Researcher: An antibody at this site meets a mostly helical surface where oily and charged side chains lie side by side, so it must cover the one kind without stranding the other away from water. The target is a RelE/ParE family toxin, possibly one domain of it, from a type II toxin-antitoxin system of an unclassified Campylobacter.

Target sequence: MWEIIFSDDNSKGEFYELPSHLLARGLMLLDVLKEKGNNAKGKITEPLRDGIFEIRIRAESDIARSLYAYEIGKKIIILTSFVKKTQKTPNDKIELALKRLKEWKDANRN

Starting antibody Fv: VH: EVHLQQSGPELVKPGASVKMSCKTSGYNVRLAVIHWMKQSHGKSLEWIGGIIPLLDFPTYNQKFKVRATLTVGRSSSTAYMDLRSLTSEDSAVYYCVRQEVDPDYEPFVWGAGTTVTVSS VL: DIVLTQSPGSLTVSLGQRATISCRASESLRYDGYDSLHWYQQKPGQSPKLLIYRASNLAFGIPARFNGSGSGTDFALTINPVEADDVATYFCQQADLRRSTFGGGTKLEIK

The predicted pose of the binder on its target:
């Protein structure tokens, strides 16, 4: 099974503070991702750019995204989560994810 | 079937701390919230806090935030509550409650409770 | 925080009659097609026993004379017919994964 890791307290807080119906769905999707890893099927994940992927969290008409990266040792690093206001994932969210991934890698370079 | 086994009764003096445990056993119980509830004799239930083991991230009722700490064992099915600086107002039954995240399942399983008595 | 207001605080009914207990939430409890409102029975010295979950679903092993209804902010627990074993305190509960609140309780007695 894969290990789910939040990059920092901010990434964990953002996921935790999703509206409750989206939080419940997000937890179920993280459990699927923990089992399937990069073999996850359907439209629950999608590659974005620069090694960043998104989890598509949908409940009724509400939509959220959780951005993550795969790392060596079957690790999935959750980088940011947000309620989606538009159809496309905003570039500033992808840049935030890339920044946090770099910070996480720097802190875990052992 | 899911079962919750809580640690035994505690008799303590004012100012002490207690650490209670809640062991989950049974079938397939990974995605949950573990809540802790307080019930003073003859009173309604109060939510103390909850922890989502997958996130290892506790939340607290503001009333209890300074004095309570919720943890989980990483590879075990045991949750803990450490309650500090006890007074006679803390004499109560403390329940752990498992809430299932998947809406297709019955959501709650209750422990039998841990009785804490604070006496001078 | 979501406040749950139960009424009445106590209720006395005759054996074989209908008892109705209401629970009103300070905001809608409807999420993703479900109402996050639950009903419990508690007898002295015992832990709460789940009767109804998500407004209207009968918990495992609970007799069909217990019925939950309502949605959004207004909910009810109905017991029909009331039996001697139903003497207890009844609570509604709201839970949203991160926190939970409870109604003040309703004590049911048989005259």

Modeller: The structures and binding effects here, however plausible, are computed rather than measured. H: and L: mark the antibody's heavy and light chains, each numbered sequentially, and residues without a prefix are the target's. Each mutant is compared with the working design, the best so far.

Researcher: Is L:Y31S, in CDR-L1, bad news for binding?

Modeller: Neither good nor bad, as predicted, so it is not kept. L:Tyr31 only grazes His21 and Glu60, and serine makes no lasting contact. The ring seems to contribute little.

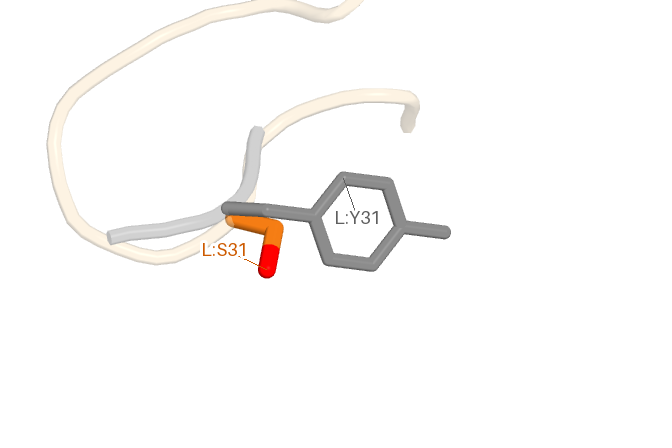
L:Y31S with the old binder overlaid and no target residue near enough to draw; close-ups show old side chains gray, new ones orange and target residues blue. Only one of the repeated predictions is pictured each time, with dashes for its possible hydrogen bonds; a bond that most other predictions lack is treated as absent in the text.

Researcher: With H:R30H in CDR-H1, would the complex be more or less stable?

Modeller: About equally stable in the model, so arginine stays. Histidine gives up the salt bridge to Asp31, while H:Val101 gains contact with Met28. The bridge may be worth little, or the new contact may offset it.

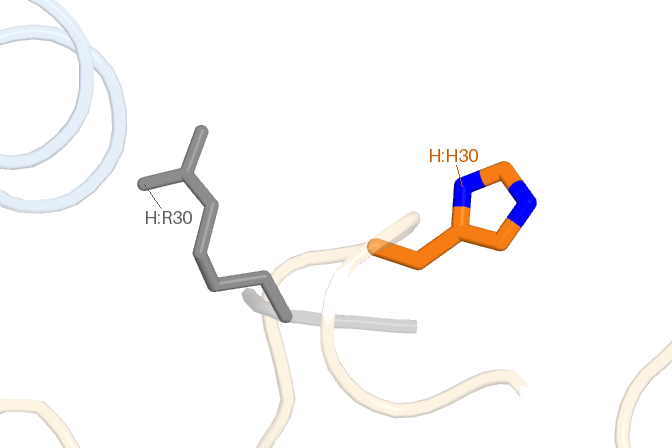
H:R30H with the old binder overlaid and no target residue near enough to draw.

Researcher: Briefly, H:D102S in CDR-H3 and binding?

Modeller: No predicted effect, and it is set aside. Both side chains just brush Met28, and H:Leu55 loses contact with Leu27. The charge appears dispensable.

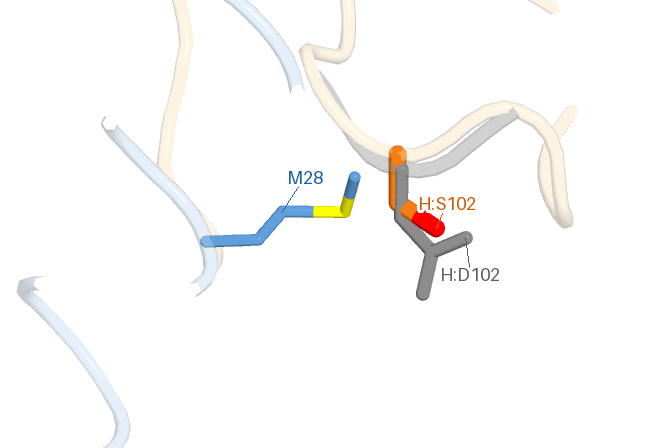
H:D102S beside target Met28.

Researcher: Is H:F57K, in CDR-H2, a gain, a loss or neutral?

Modeller: A large predicted loss. H:Phe57 lies against Lys12 and Tyr16, and with lysine the model cannot place the antibody reliably. Putting a positive charge beside Lys12, in place of a nonpolar ring, is the likely trouble.

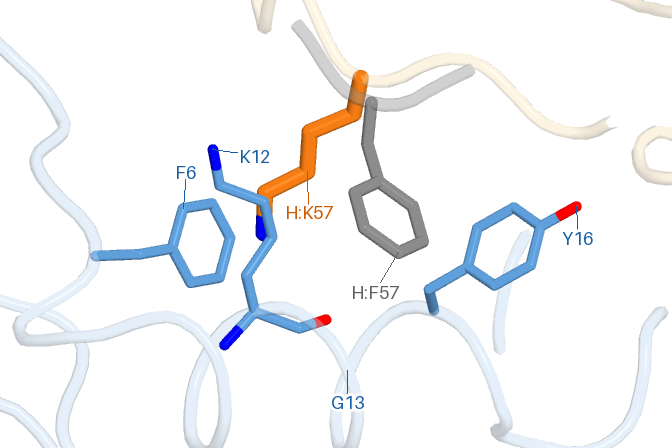
H:F57K laid onto the earlier pose, with target Phe6, Lys12, Gly13 and Tyr16.

Researcher: Your verdict on L:L97E in CDR-L3: tighter, looser or the same?

Modeller: Far looser, by prediction. L:Leu97 rests on Ala24, and the glutamate mutant has no trustworthy pose. Alanine offers a carboxylate nothing to replace its water, which probably explains the cost.

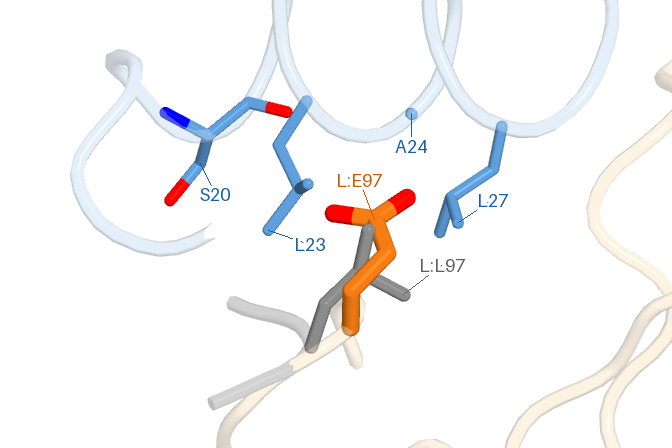
L:L97E with target Ser20, Leu23, Ala24 and Leu27.

Researcher: Does L:D32T, in CDR-L1, improve affinity?

Modeller: Yes, predicted affinity improves, and this becomes the working design. L:Asp32 hydrogen-bonds with Glu60 through backbone atoms but holds two negative charges close together. Threonine leaves those bonds and settles against His21. Relief from repulsion plausibly outweighs their loss.

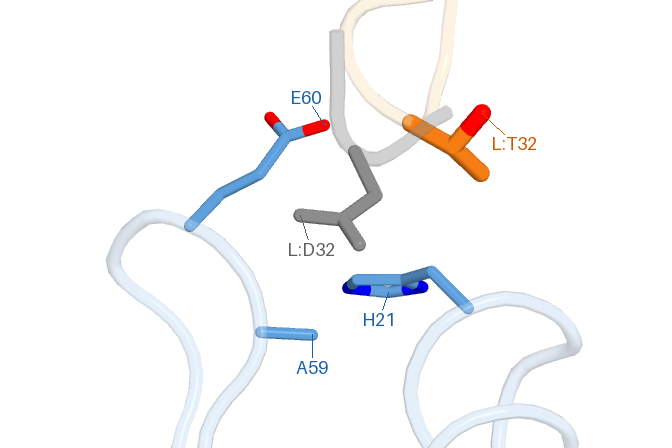
L:D32T with target His21, Ala59 and Glu60.

Researcher: Is L:R98N, in CDR-L3, bad news?

Modeller: Yes, predicted binding weakens. L:Arg98 hydrogen-bonds to Ser20 and the backbone of Tyr16 and Leu18, and lies against Tyr16 and Leu23. Asparagine, apparently too short, keeps only the Tyr16 packing. H:Thr59 also loses its hydrogen bond to Tyr16, and L:Thr32 its contact with His21.

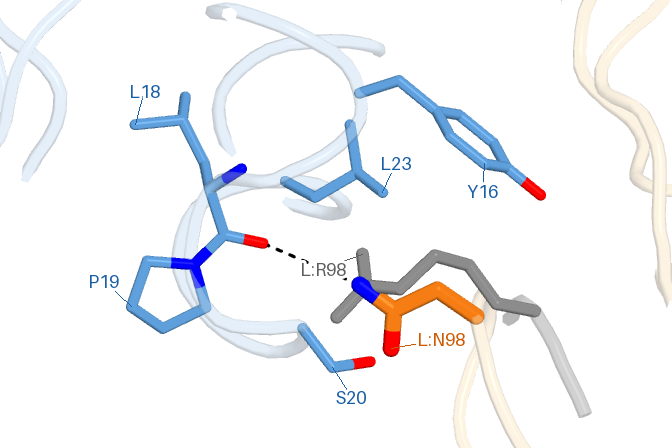
L:R98N with target Tyr16, Leu18, Pro19, Ser20 and Leu23.

Researcher: Would H:T59S, in CDR-H2, make the complex more or less stable?

Modeller: Computed stability is about equal, so threonine stays. Both residues touch Tyr16 and hydrogen-bond to it, suggesting that the methyl group is spare.

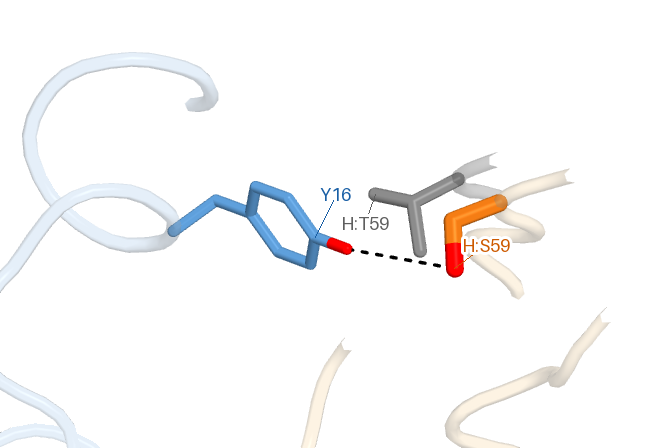
H:T59S beside target Tyr16.

Researcher: H:F57L and binding?

Modeller: No effect is predicted, and phenylalanine remains. Leucine covers Lys12 and Tyr16 as the ring does. Taken with the lysine mutant, this suggests the position needs nonpolar bulk, aromatic or not.

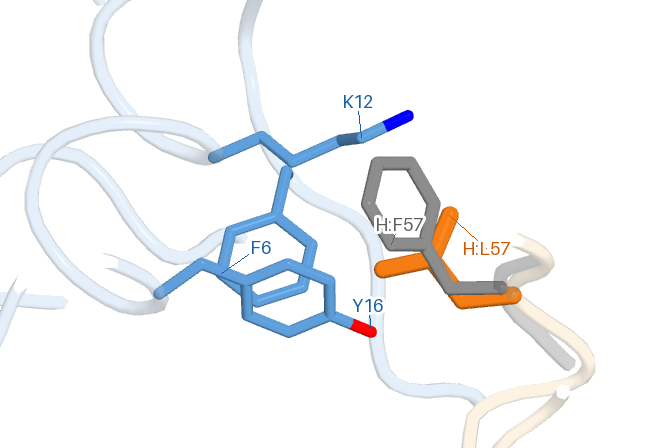
H:F57L with the old binder overlaid, near target Phe6, Lys12 and Tyr16.

Researcher: Gain, loss or neutral for L:D96N in CDR-L3?

Modeller: A predicted loss. L:Asp96 hydrogen-bonds to Ser20, which asparagine hardly reaches, and new contacts from H:Leu55 to Lys12 and Tyr16 do not compensate. A carboxylate is the stronger acceptor, which may be why it suits this spot.

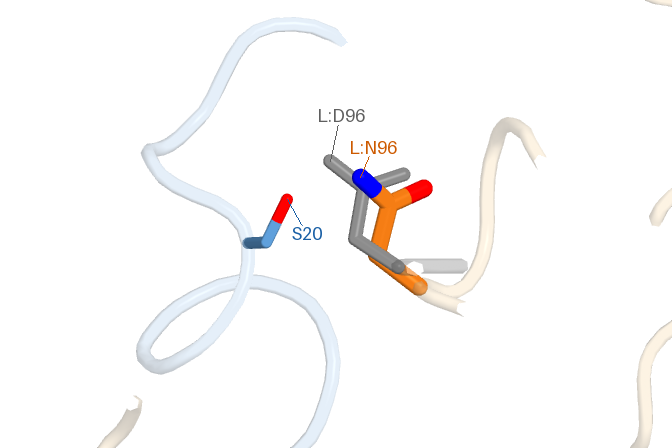
L:D96N beside target Ser20.

Researcher: Tighter, looser or the same with H:L55Y in CDR-H2?

Modeller: Looser in the model. H:Leu55 nestles among Phe6, Phe15 and Leu27. Tyrosine reaches Ile4 and Leu30 but leaves Phe15, and L:Arg98 loses its bond to Ser20. The larger, more polar side chain may fit this oily patch poorly enough to shift the antibody.

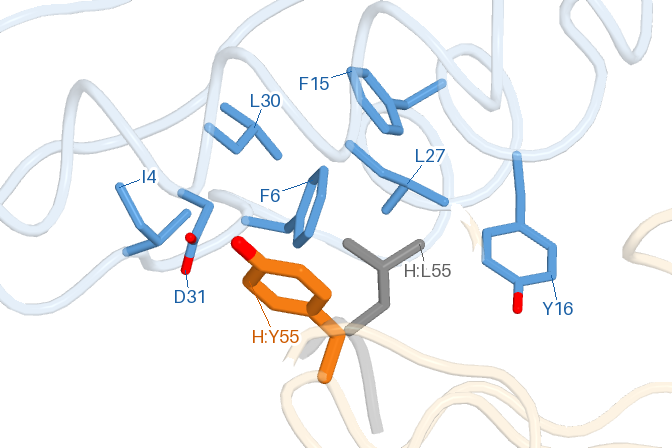
H:L55Y with target Ile4, Phe6, Phe15, Tyr16, Leu27, Leu30 and Asp31.

Researcher: Does H:D102E raise affinity?

Modeller: No, predicted affinity drops. Both acids lie against Met28, and L:Tyr31 gains contact with Ser20, so the contacts do not explain it. Since serine is tolerated, the added length is a possible cause.

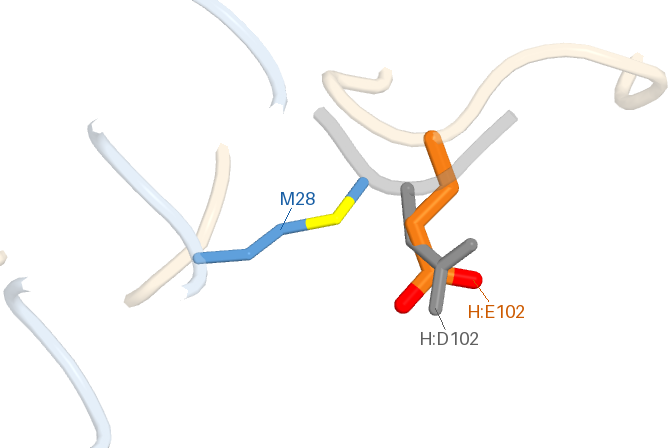
H:D102E beside target Met28.

Researcher: Is H:L54P, in CDR-H2, bad news?

Modeller: Neither good nor bad in the prediction, so leucine stays. Proline gives up Leu30 and only skims Phe6. Elsewhere, contacts with Met28, Leu27 and Leu23 go, while others with Asp31, Tyr16 and Gly13 appear. The exchanges seem to balance.

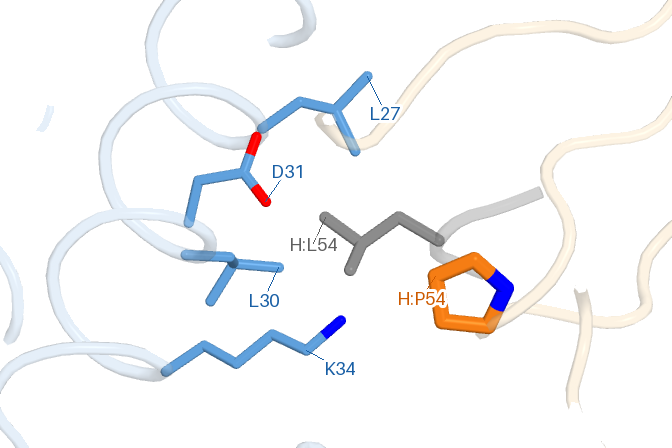
H:L54P with target Leu27, Leu30, Asp31 and Lys34.

Researcher: More or less stable with L:Y31K?

Modeller: More stable, as modelled, and it joins L:D32T in the working design. Neither tyrosine nor lysine holds a contact here, though L:Asp96 gains a backbone hydrogen bond to Ser20. Because serine made no difference earlier, lysine's charge may be what helps, perhaps by attracting Glu60 and Asp62 from a distance.

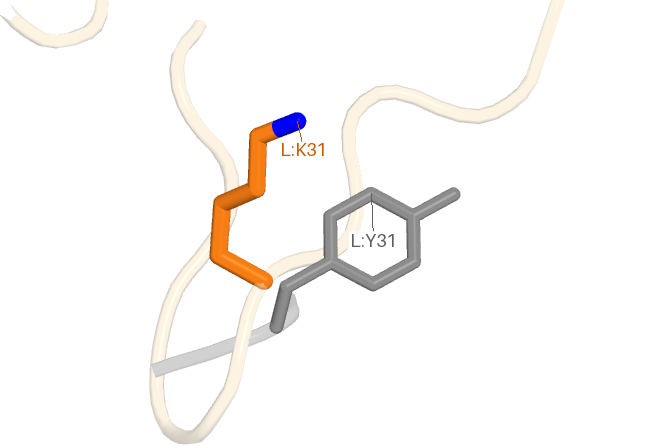
L:Y31K, with no target residue near enough to draw.

Researcher: And the reversal L:T32D, what does it do to binding?

Modeller: It impairs predicted binding. L:Thr32 touches His21 and Glu60. Aspartate hydrogen-bonds to His21 but comes close to Asp62, and L:Asp96 loses its backbone bond to Ser20. Again, like charges seem to cost more than hydrogen bonds repay.

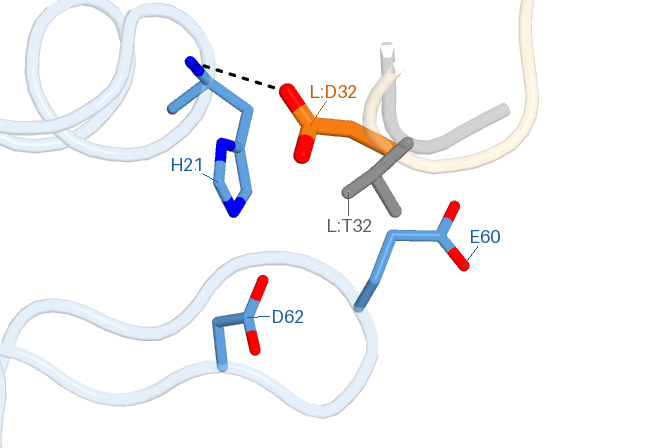
L:T32D with target His21, Glu60 and Asp62.

Researcher: Gain, loss or neutral for H:P53V in CDR-H2?

Modeller: A predicted gain, carried into the working design. Neither residue stays in touch with the target, so contacts give no explanation. Replacing rigid proline might let the loop seat H:Leu54 and H:Leu55 better.

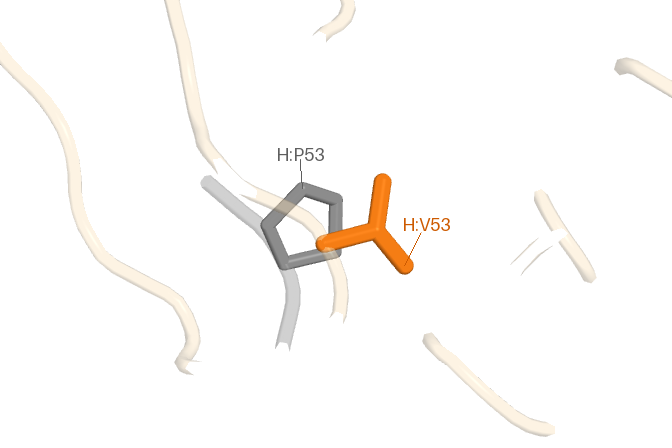
H:P53V, with no target residue near enough to draw.

Researcher: Your verdict on H:L54W?

Modeller: Looser, by prediction. H:Leu54 now meets Leu27, Leu30, Asp31 and Lys34, and tryptophan trades Leu27 for Ile4. H:Leu55 gains contacts with Lys12 and Tyr16, but H:Arg30 loses Met1, H:Leu31 loses Met28, and L:Arg98 loses its Ser20 bond. With proline tolerated, excess bulk is the likely problem.

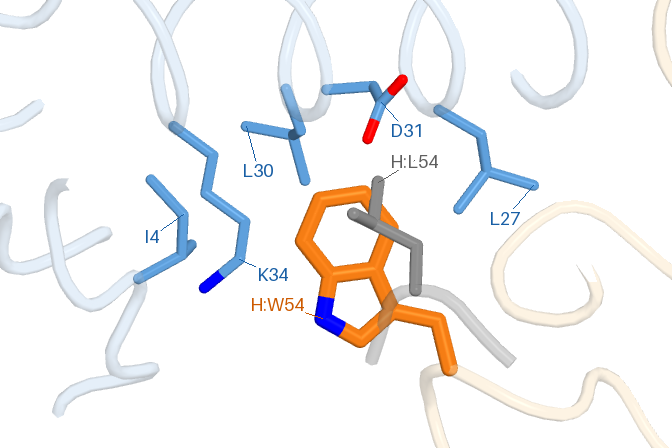
H:L54W with target Ile4, Leu27, Leu30, Asp31 and Lys34.

Researcher: Which design comes out best?

Modeller: L:D32T+L:Y31K+H:P53V, which is predicted to bind far better than the start, with a confidently modelled interface.

Final sequences: VH: EVHLQQSGPELVKPGASVKMSCKTSGYNVRLAVIHWMKQSHGKSLEWIGGIIVLLDFPTYNQKFKVRATLTVGRSSSTAYMDLRSLTSEDSAVYYCVRQEVDPDYEPFVWGAGTTVTVSS VL: DIVLTQSPGSLTVSLGQRATISCRASESLRKTGYDSLHWYQQKPGQSPKLLIYRASNLAFGIPARFNGSGSGTDFALTINPVEADDVATYFCQQADLRRSTFGGGTKLEIK

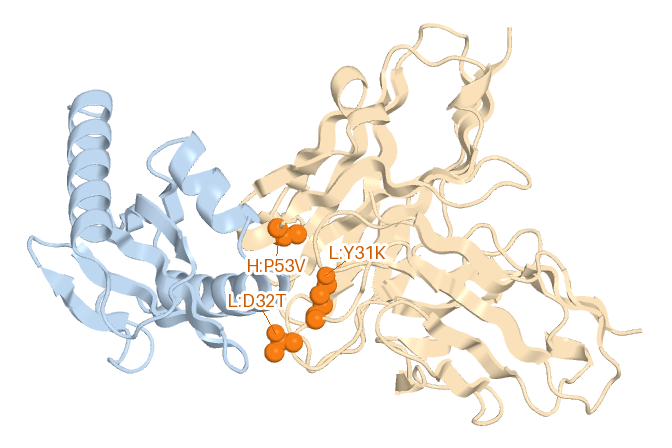
The final complex, with target pale blue, binder pale orange and side chains that differ from the start as orange spheres.

Researcher: What does this target want from a binder?

Modeller: The predictions favor nonpolar side chains over its oily face: leucine at H:55 among Phe6, Phe15 and Leu27, phenylalanine or leucine at H:57 against Tyr16, and leucine at L:97 on Leu23 and Ala24. For hydrogen bonds they favor L:Arg98, reaching Ser20 and the backbone of Tyr16 and Leu18, and L:Asp96 at Ser20. Either threonine or serine serves at H:59.

Beside Glu60 and Asp62, they favor neutral threonine at L:32, with lysine at L:31. Valine at H:53, like that lysine, helps without touching the target. They disfavor lysine at H:57, acids at L:32 or L:97, amide replacements at L:96 or L:98, glutamate at H:102, and large aromatic rings at H:54 or H:55.